Nanobody recognition of the transcriptional repressor CopY

The target was the transcriptional repressor CopY from Planctomycetia, possibly a single domain of the protein.

Target sequence: MPPNSQQLSDAESDVLKTLWRLGPSTARQINEDLQQQGQTWAHTTVLTLLQRLEAKQCVHIDKSSFAHIFRPAVTRDKLLRGRVTDLIENFCDGAASPMLQALVKGHRFSDDEIAQFRDLLDKLEQRGKRTQD

Starting nanobody, numbered sequentially along the chain: QVQLVESGGGLVQAGGSLRLSCAASGSISSLSLYGWYRQAPGKQRELVATISGNGITEYADSVKGRFTISRDNAKNTVYLQMNSLKPEDTAVYYCRHLFLSGGRVYDYWGQGTQVTVSS

Here is the predicted structure of the unmutated complex.
């Protein structure tokens, strides 16, 4: 049974995002990248965050060598879909419309993002037509 | 499938230098982690050096200052420059390639190249 594994601290999220960008990495390689992003964490802090992420099933650790190799155990897309589903169920009574309205009202979209949104809606409309049979 | 082919091994006198190459065939991500490992007779395989997709390197203490890992993404090749070689560096050297694609981690090993350092 997973614990409360889908709730990440800000620090844990920063580490997971770094792994999504780097792919498999050692803790030193992760911390050097975090330092380039402006973080000043000690090596032991990064190790603690990685261990917490493993406990939350977001990270896998290969312990076969002197430098443990860390890799993401969840994709960004899968994590985002899970969090959106939780919001819809917990605050929107299972309806997506209130969540979508909040997003649209609360966020400025670039022209590129609007074009992507239209493409997604077009694809969604095509699926609806095929499933009406 | 990715295939990894090591080259550049051989016999060298102590104090000499060798440059190992690991060429990857097939489709690979620029976010790959490459590693050089070695296995001496009667010992377990050990990590020697890694290089991340962003060029961040890490070395075993026994080789720091003597070995340099680098990569050429255009050629899908990683290198290990080995300077000031010691008889203790005698081993079969293996290239390892780890990368993330479509949420899956792929883990490939080469077949190895022999490095022998004579005193």
């Amino acid at each position: 049974m997973p614990p409360n594994s889908q709730q990440l601290s800000d620090a844990e999220s920063d580490v997971l995002k770094t792994l999504w960008r780097l792919g498999p990495s050692t803790a030193r390689q992760i911390n050097e990248d975090l330092q380039q992003q402006g973080q000043t964490w000690a090596h032991t802090t990064v190790l603690t965050l990685l261990q917490r992420l493993e406990a939350k099933q977001c990270v896998h650790i290969d312990k076969s060598s002197f430098a443990h190799i860390f890799r993401p155990a969840v994709t960004r897309d899968k994590l985002l879909r899970g969090r959106v589903t939780d919001l819809i169920e917990n605050f929107c009574d299972g309806a997506a419309s209130p969540m979508l309205q909040a997003l649209v009202k609360g966020h400025r979209f670039s022209d590129d993002e609007i074009a992507q949104f239209r493409d997604l809606l077009d694809k969604l409309e095509q699926r609806g037509k095929r499933t009406q049979d | 499938q990715v295939q990894l082919v090591e080259s550049g091994g051989g016999l060298v006198q102590a104090g000499g230098s060798l440059r190992l190459s690991c060429a990857a065939s097939g489709s690979i991500s620029s976010l790959s982690l490459y590693g050089w490992y070695r296995q001496a007779p009667g010992k377990q395989r050990e990590l020697v050096a890694t290089i991340s997709g962003n060029g961040i390197t890490e070395y075993a203490d026994s080789v720091k200052g003597r070995f340099t890992i680098s990569r050429d993404n255009a050629k899908n090749t990683v290198y290990l420059q080995m300077n000031s070689l010691k008889p203790e560096d005698t081993a079969v050297y293996y290239c390892r390639h780890l990368f993330l694609s479509g949420g899956r981690v792929y883990d490939y090993w080469g077949q190895g190249t022999q490095v022998t350092v004579s005193s």

All structures and binding outcomes described here were computed, and none was measured in an experiment.

Round 1. The R104Y variant's predicted affinity for the target was maintained. Neither arginine nor tyrosine at this CDR3 position made a lasting contact with CopY, which probably explains why a positive charge could be exchanged for an aromatic ring so easily. Elsewhere, the binder's Glu58 gained a salt bridge to target Arg28, without evident benefit. The starting design remained the incumbent, the design against which the next variant was judged.

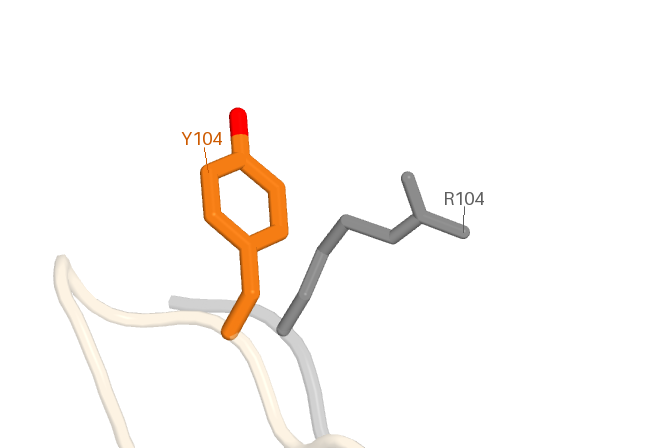
The R104Y change, with no target residue near enough to draw; close-ups show the old side chain in gray, the new one in orange and target residues in blue. Only one of the repeated predictions is pictured each time, with dashes for its possible hydrogen bonds; a bond that most other predictions lack is treated as absent in the text.

Round 2. With G103D, the binder's modelled hold on the target was essentially unchanged. Gly103 in CDR3 had only grazed target Thr75, and the aspartate grazed both Thr75 and Lys78. An acid might suit a neighboring lysine, but no salt bridge formed in this model. The binder's Leu100 also came to rest against target Pro24 and Arg71. The change was not kept.

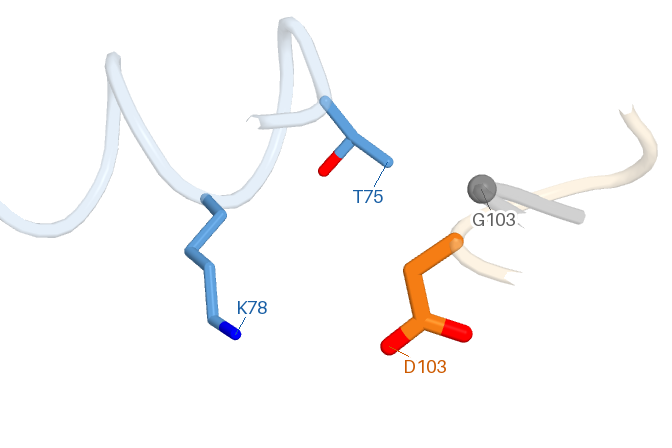
The G103D change, with target Thr75 and Lys78.

Round 3. The model estimated that N54K did not appreciably change binding. Asn54 in CDR2 had leaned against target Leu22 and formed a hydrogen bond with Asp33. Lysine preserved the Leu22 contact and made a salt bridge to Asp33, but it also brought its positive charge close to target Arg21. Attraction and repulsion may have cancelled, and the incumbent kept its asparagine.

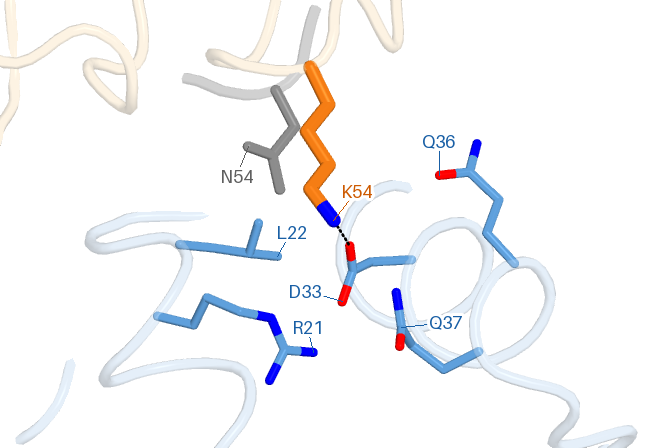
The N54K change, with target Arg21, Leu22, Asp33, Gln36 and Gln37.

Round 4. The L33W and E58K variant's predicted affinity for the target decreased sharply, and the model could not place it reliably on CopY. In the incumbent, Leu33 of CDR1 lay against target Pro24 and Ile69, while Glu58 of CDR2 was hydrogen-bonded to Thr26 and in contact with Arg28. Tryptophan may have crowded the first site, and lysine may have been repelled by the arginine at the second. The two effects could not be separated, and both changes were discarded.

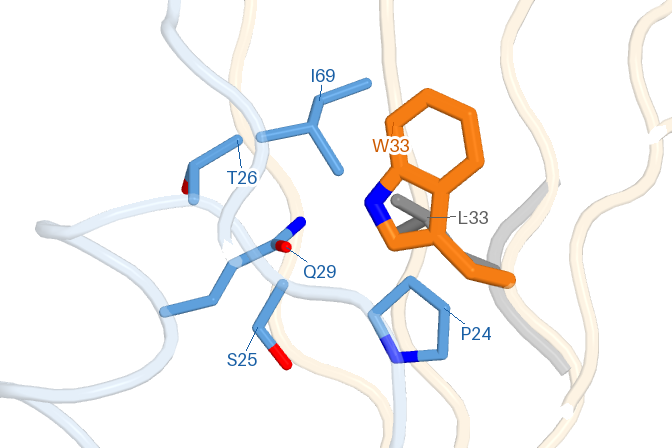
The L33W change, with the variant laid onto the earlier design's pose beside target Pro24, Ser25, Thr26, Gln29 and Ile69.

Round 5. With I56N, T57W and V105W, the binder's predicted hold loosened greatly, leaving no trustworthy bound structure. Ile56 in CDR2 had lain along a target helix, covering Gln29, Glu32 and Asp33 and forming a backbone hydrogen bond with Gln29. Its neighbor Thr57 had only brushed Gln29, and Val105 in CDR3 had sat against target Pro24 and Arg71. Either the loss of isoleucine's nonpolar surface or the bulk of the tryptophans could have spoiled the fit. The incumbent stood.

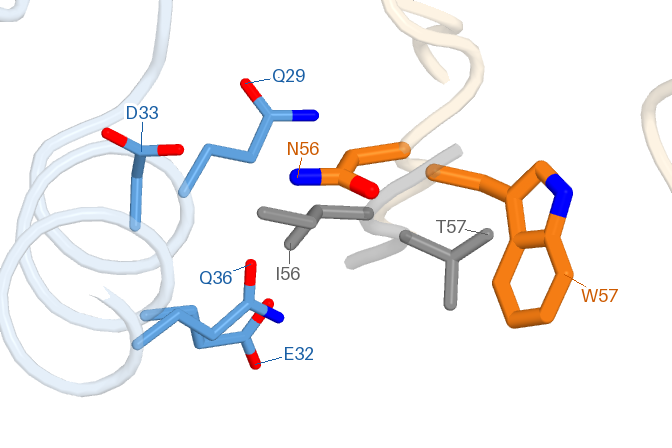
The I56N and T57W changes, with target Gln29, Glu32, Asp33 and Gln36.

Round 6. The model estimated that S52W, E58Q and Y59T, all in CDR2, severely diminished binding, and it found no dependable docking arrangement. The small Ser52 had fitted against target Gln29, where a tryptophan might not find room. Glutamine removed the charge of Glu58 beside target Arg28, while Tyr59 had had only a glancing contact with target Phe66 to lose. No single change could be blamed, and none was retained.

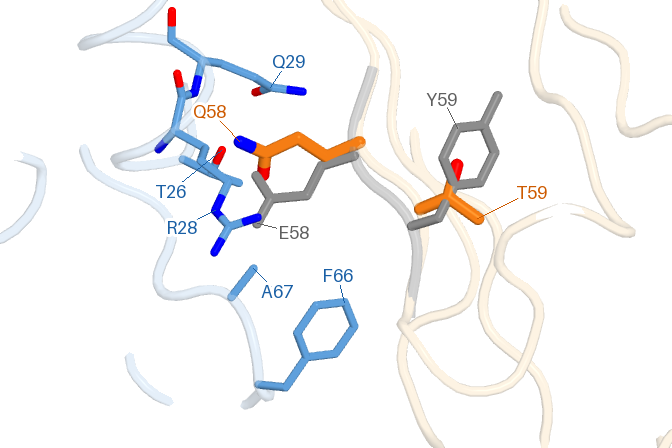
The E58Q and Y59T changes, with the variant laid onto the earlier design's pose beside target Thr26, Arg28, Gln29, Phe66 and Ala67.

Round 7. The L31D and L100V variant's predicted affinity for the target increased. Leu31 in CDR1 had skimmed target Trp20, Arg21 and Leu22, whereas the aspartate settled against Leu22. It made no salt bridge to Arg21, so charge pairing was not an evident cause. In CDR3, Leu100 had contacted target Gly23 and Pro72, and the shorter valine met Pro24 and Arg71 instead. A closer fit at either site might have produced the gain. This variant became the incumbent.

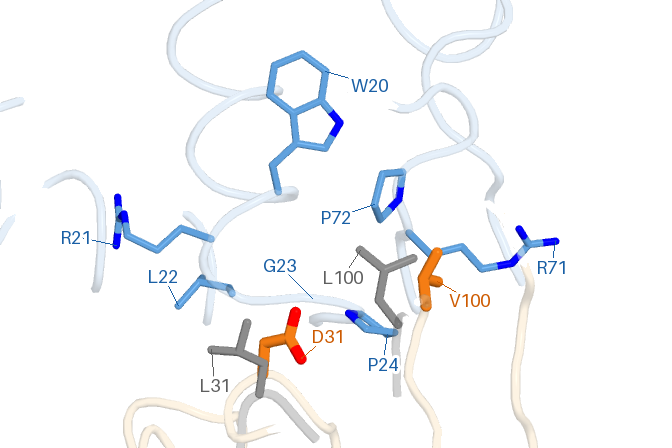
The L100V and L31D changes, with the target stretch from Trp20 to Pro24, and Arg71 and Pro72.

Round 8. With D31F, G53S and G103D, the binder's modelled hold on the target tightened. Phe31 kept the aspartate's contact with target Leu22 and extended it to Arg21, whose long side chain can lie against an aromatic ring. In CDR2, Gly53 had scarcely reached Leu22, but serine formed a hydrogen bond with that residue's backbone. Asp103, like the glycine before it, only grazed target Thr75. Since G103D alone had been neutral in round 2, the other changes were the likelier contributors. All three passed into the new incumbent.

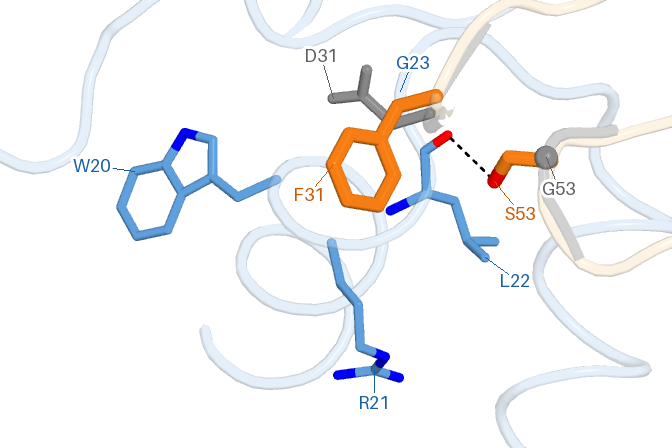
The D31F and G53S changes, with target Trp20, Arg21, Leu22 and Gly23.

Round 9. The model estimated that I51T, S52Q and F99I greatly diminished binding. Binder positions 51 in CDR2 and 99 in CDR3 remained at the margins, near target Gln29 and Pro24 respectively. Gln52 kept the serine's contact with Gln29 and added hydrogen bonds to target Ser25 and the backbone of Leu22 and Pro24. However, the binder's Ser53, Asn54 and Thr57 lost their hydrogen bonds to Leu22, Asp33 and Arg28, respectively. The longer side chain may have made its own bonds at the cost of displacing the loop, although I51T could also have disturbed CDR2. The incumbent was retained.

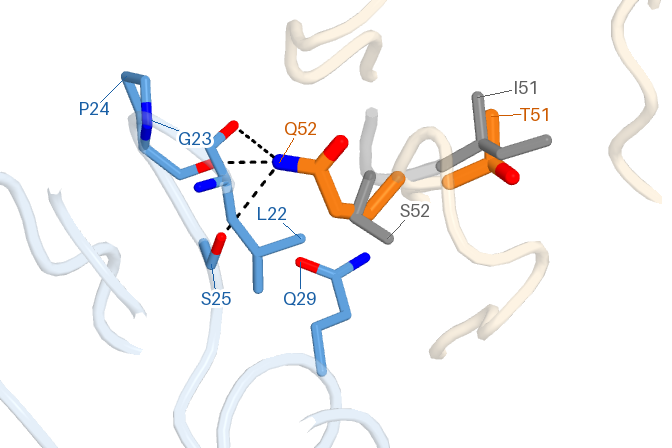
The S52Q and I51T changes, with target Leu22, Gly23, Pro24, Ser25 and Gln29.

Round 10. The L33W and S52G variant's predicted affinity for the target was maintained. Trp33 covered target Pro24 and Ile69 as leucine had, and added a hydrogen bond to Gln29, which Gly52 now hardly reached. The binder's Asn54 switched its hydrogen bond from Asp33 to the backbone of Gln29, Thr57 lost its bond to Arg28, and Glu58 fitted less closely against Thr26. Tryptophan could therefore be accommodated at position 33, perhaps because glycine made room. This drew suspicion toward E58K in round 4, without settling the matter. Neither change was kept.

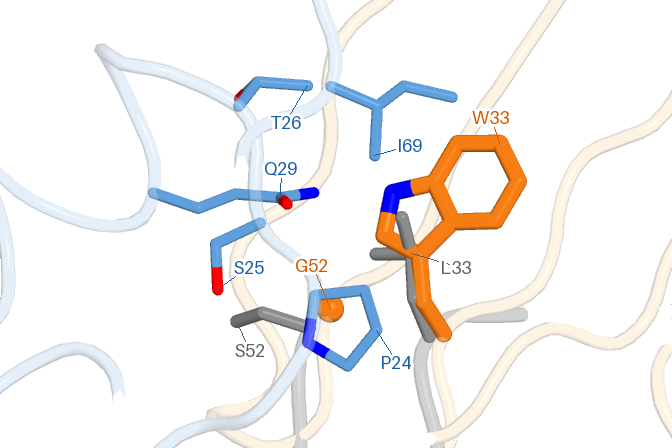
The L33W and S52G changes, with target Pro24, Ser25, Thr26, Gln29 and Ile69.

Round 11. With S53T, F99H and D103F, the binder's predicted hold loosened. Thr53 preserved the hydrogen bond to the backbone of target Leu22 and pressed more closely against that residue. His99 remained as peripheral to target Pro24 as phenylalanine had been. Phe103 lay against target Thr75 and Lys78, where aspartate had merely skirted Thr75. These added contacts did not explain the decline, though removing an acid near a lysine may have played a part. The incumbent stood.

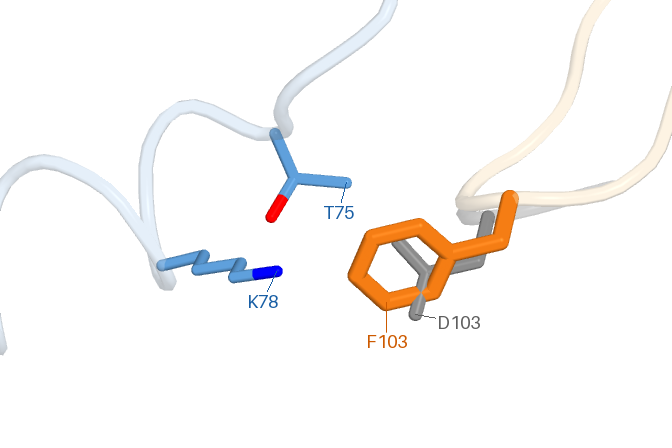
The D103F change, with target Thr75 and Lys78.

Round 12. The model estimated that F99G left binding about the same. Phenylalanine and glycine alike made only a faint contact with target Pro24. That the whole ring could be removed suggested it contributed little, and that the changes at position 99 were probably not the main trouble in rounds 9 and 11. The incumbent kept Phe99.

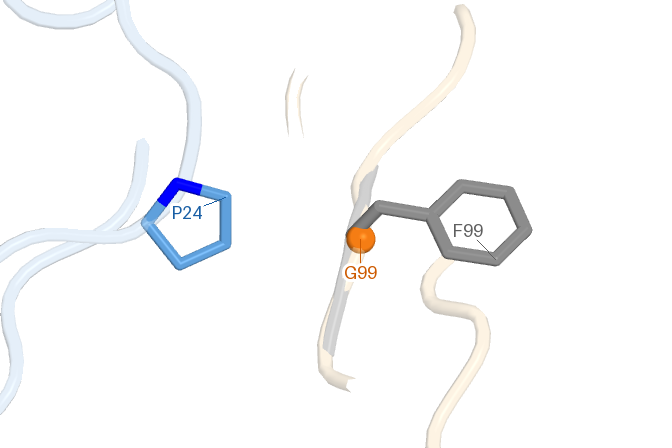
The F99G change, with target Pro24.

Round 13. The L33F and L98M variant's predicted affinity for the target decreased. Phe33 still met target Pro24 and Ile69, and Met98 in CDR3 still met Pro24, just as the leucines had. The binder's Thr50 gained a hydrogen bond to Gln29, while its framework residue Leu47 lost contact with target Ser65. The new shapes may have shifted the nanobody a little, but the contacts offered no clear explanation. Both leucines stayed.

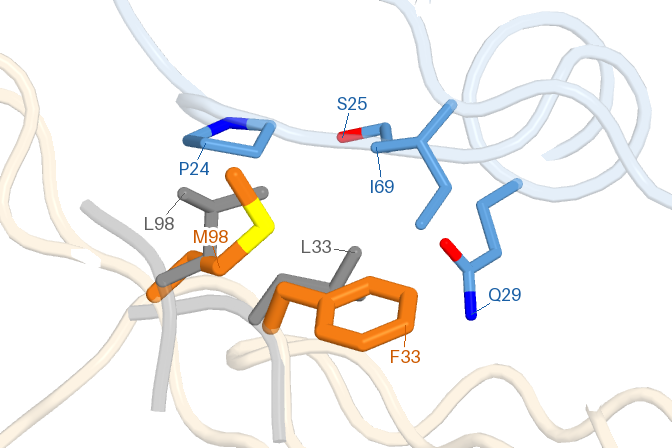
The L33F and L98M changes, with target Pro24, Ser25, Gln29 and Ile69.

Round 14. With L33N, N54W and F99Y, the binder's modelled hold loosened drastically, and no reliable complex emerged. Asparagine put a polar amide where Leu33 had covered the nonpolar Pro24 and Ile69 of the target. Tryptophan put a large ring system where Asn54 had fitted against Leu22 and bonded to Asp33. Either seemed a likelier cause than F99Y, given the tolerance of that position in round 12. The variant was dropped.

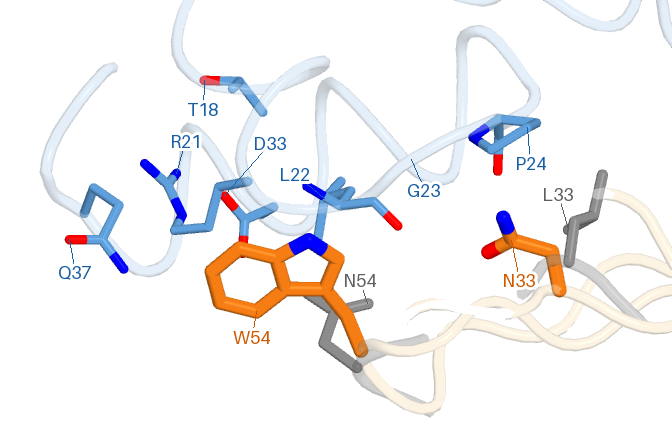
The N54W and L33N changes, with the variant laid onto the earlier design's pose beside target residues including Arg21, Leu22, Pro24 and Asp33.

Round 15. The model estimated that T57P boosted binding. Thr57 had formed a backbone hydrogen bond with target Arg28, whereas proline gave up that bond and only brushed Arg28 and Gln29. In CDR3, Val100 exchanged its contact with target Pro24 for one with Pro72. The local contacts did not account for the gain. Proline restricts the backbone, however, and may have held CDR2 in a shape that suited its neighbors Ile56 and Glu58. This variant became the incumbent.

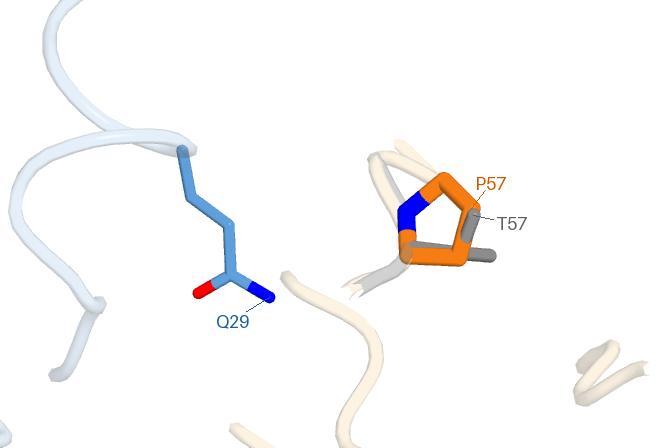
The T57P change, with target Gln29.

Round 16. The P57N, Y59D and L98I variant's predicted affinity for the target decreased. Asn57 restored the backbone hydrogen bond to target Arg28, and the binder's Val100 moved from Pro72 back to Pro24. Asp59 stayed at the edge of target Phe66, as tyrosine had, and Ile98 kept the leucine's contact with Pro24. The result was consistent with proline being worth more than that hydrogen bond, although the accompanying changes could also have been responsible. The incumbent was retained.

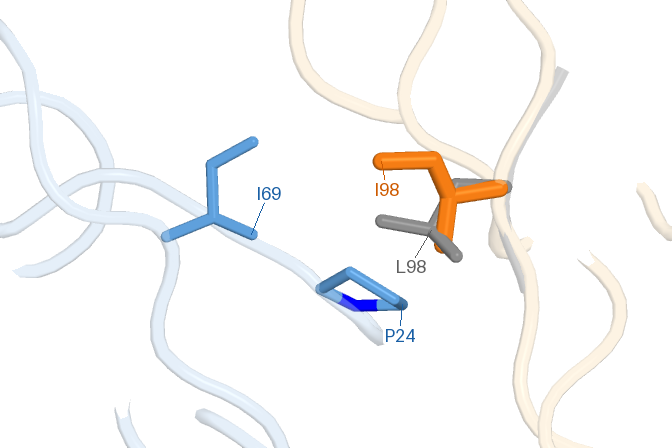
The L98I change, with target Pro24 and Ile69.

The best design overall came from round 15 and differed from the start by L31F, G53S, T57P, L100V and G103D. It was predicted to bind far better than the starting nanobody, with a confidently modelled interface.

Final sequence: QVQLVESGGGLVQAGGSLRLSCAASGSISSFSLYGWYRQAPGKQRELVATISSNGIPEYADSVKGRFTISRDNAKNTVYLQMNSLKPEDTAVYYCRHLFVSGDRVYDYWGQGTQVTVSS

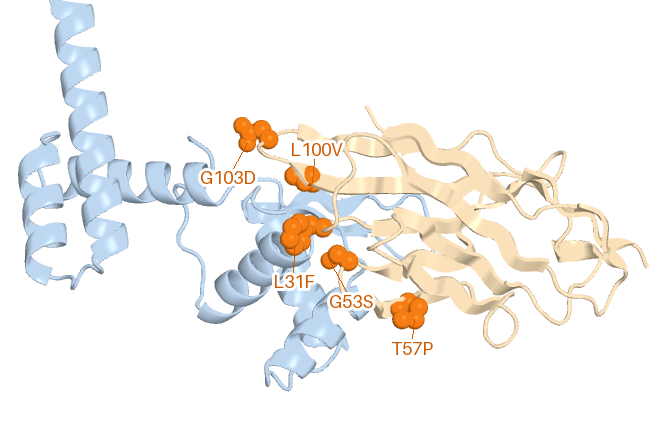
The whole final complex, with the target in pale blue, the binder in pale orange and the side chains that differ from the start as orange spheres.

The predictions favored a binder that covered the target's Pro24 with nonpolar side chains of moderate size. Leu33 and Leu98 served there, with Leu33 also reaching Ile69. The binder's Val100 and Val105 lay against target Arg71, and Val100 also against Pro72, while framework Leu47 and Ala60 met target Phe66. Charges were complementary: the binder's Arg96 paired with Asp62, its Glu58 lay beside Arg28 and bonded to Thr26, and its Asp103 formed a salt bridge with Lys78 in the final model, although G103D alone had been neutral.

In CDR2, the predictions favored a small residue at position 52 against target Gln29, a serine at 53 bonding to the backbone of Leu22, and a polar residue at 54 able to reach Asp33. They also favored the nonpolar Ile56 along the target helix, followed by Pro57, the only change that improved predicted binding on its own. Phenylalanine at 31 belonged to a favorable combination but was not a firm contact in the final model, and positions 99 and 104 appeared tolerant.

The predictions argued against large side chains at binder position 52, tryptophan at 54, asparagine at 33 or 56, and loss of the acid at 58, though each of these was tested only alongside other changes. Extra hydrogen bonds and contacts did not reliably help, particularly when the rest of CDR2 lost its own bonds in exchange.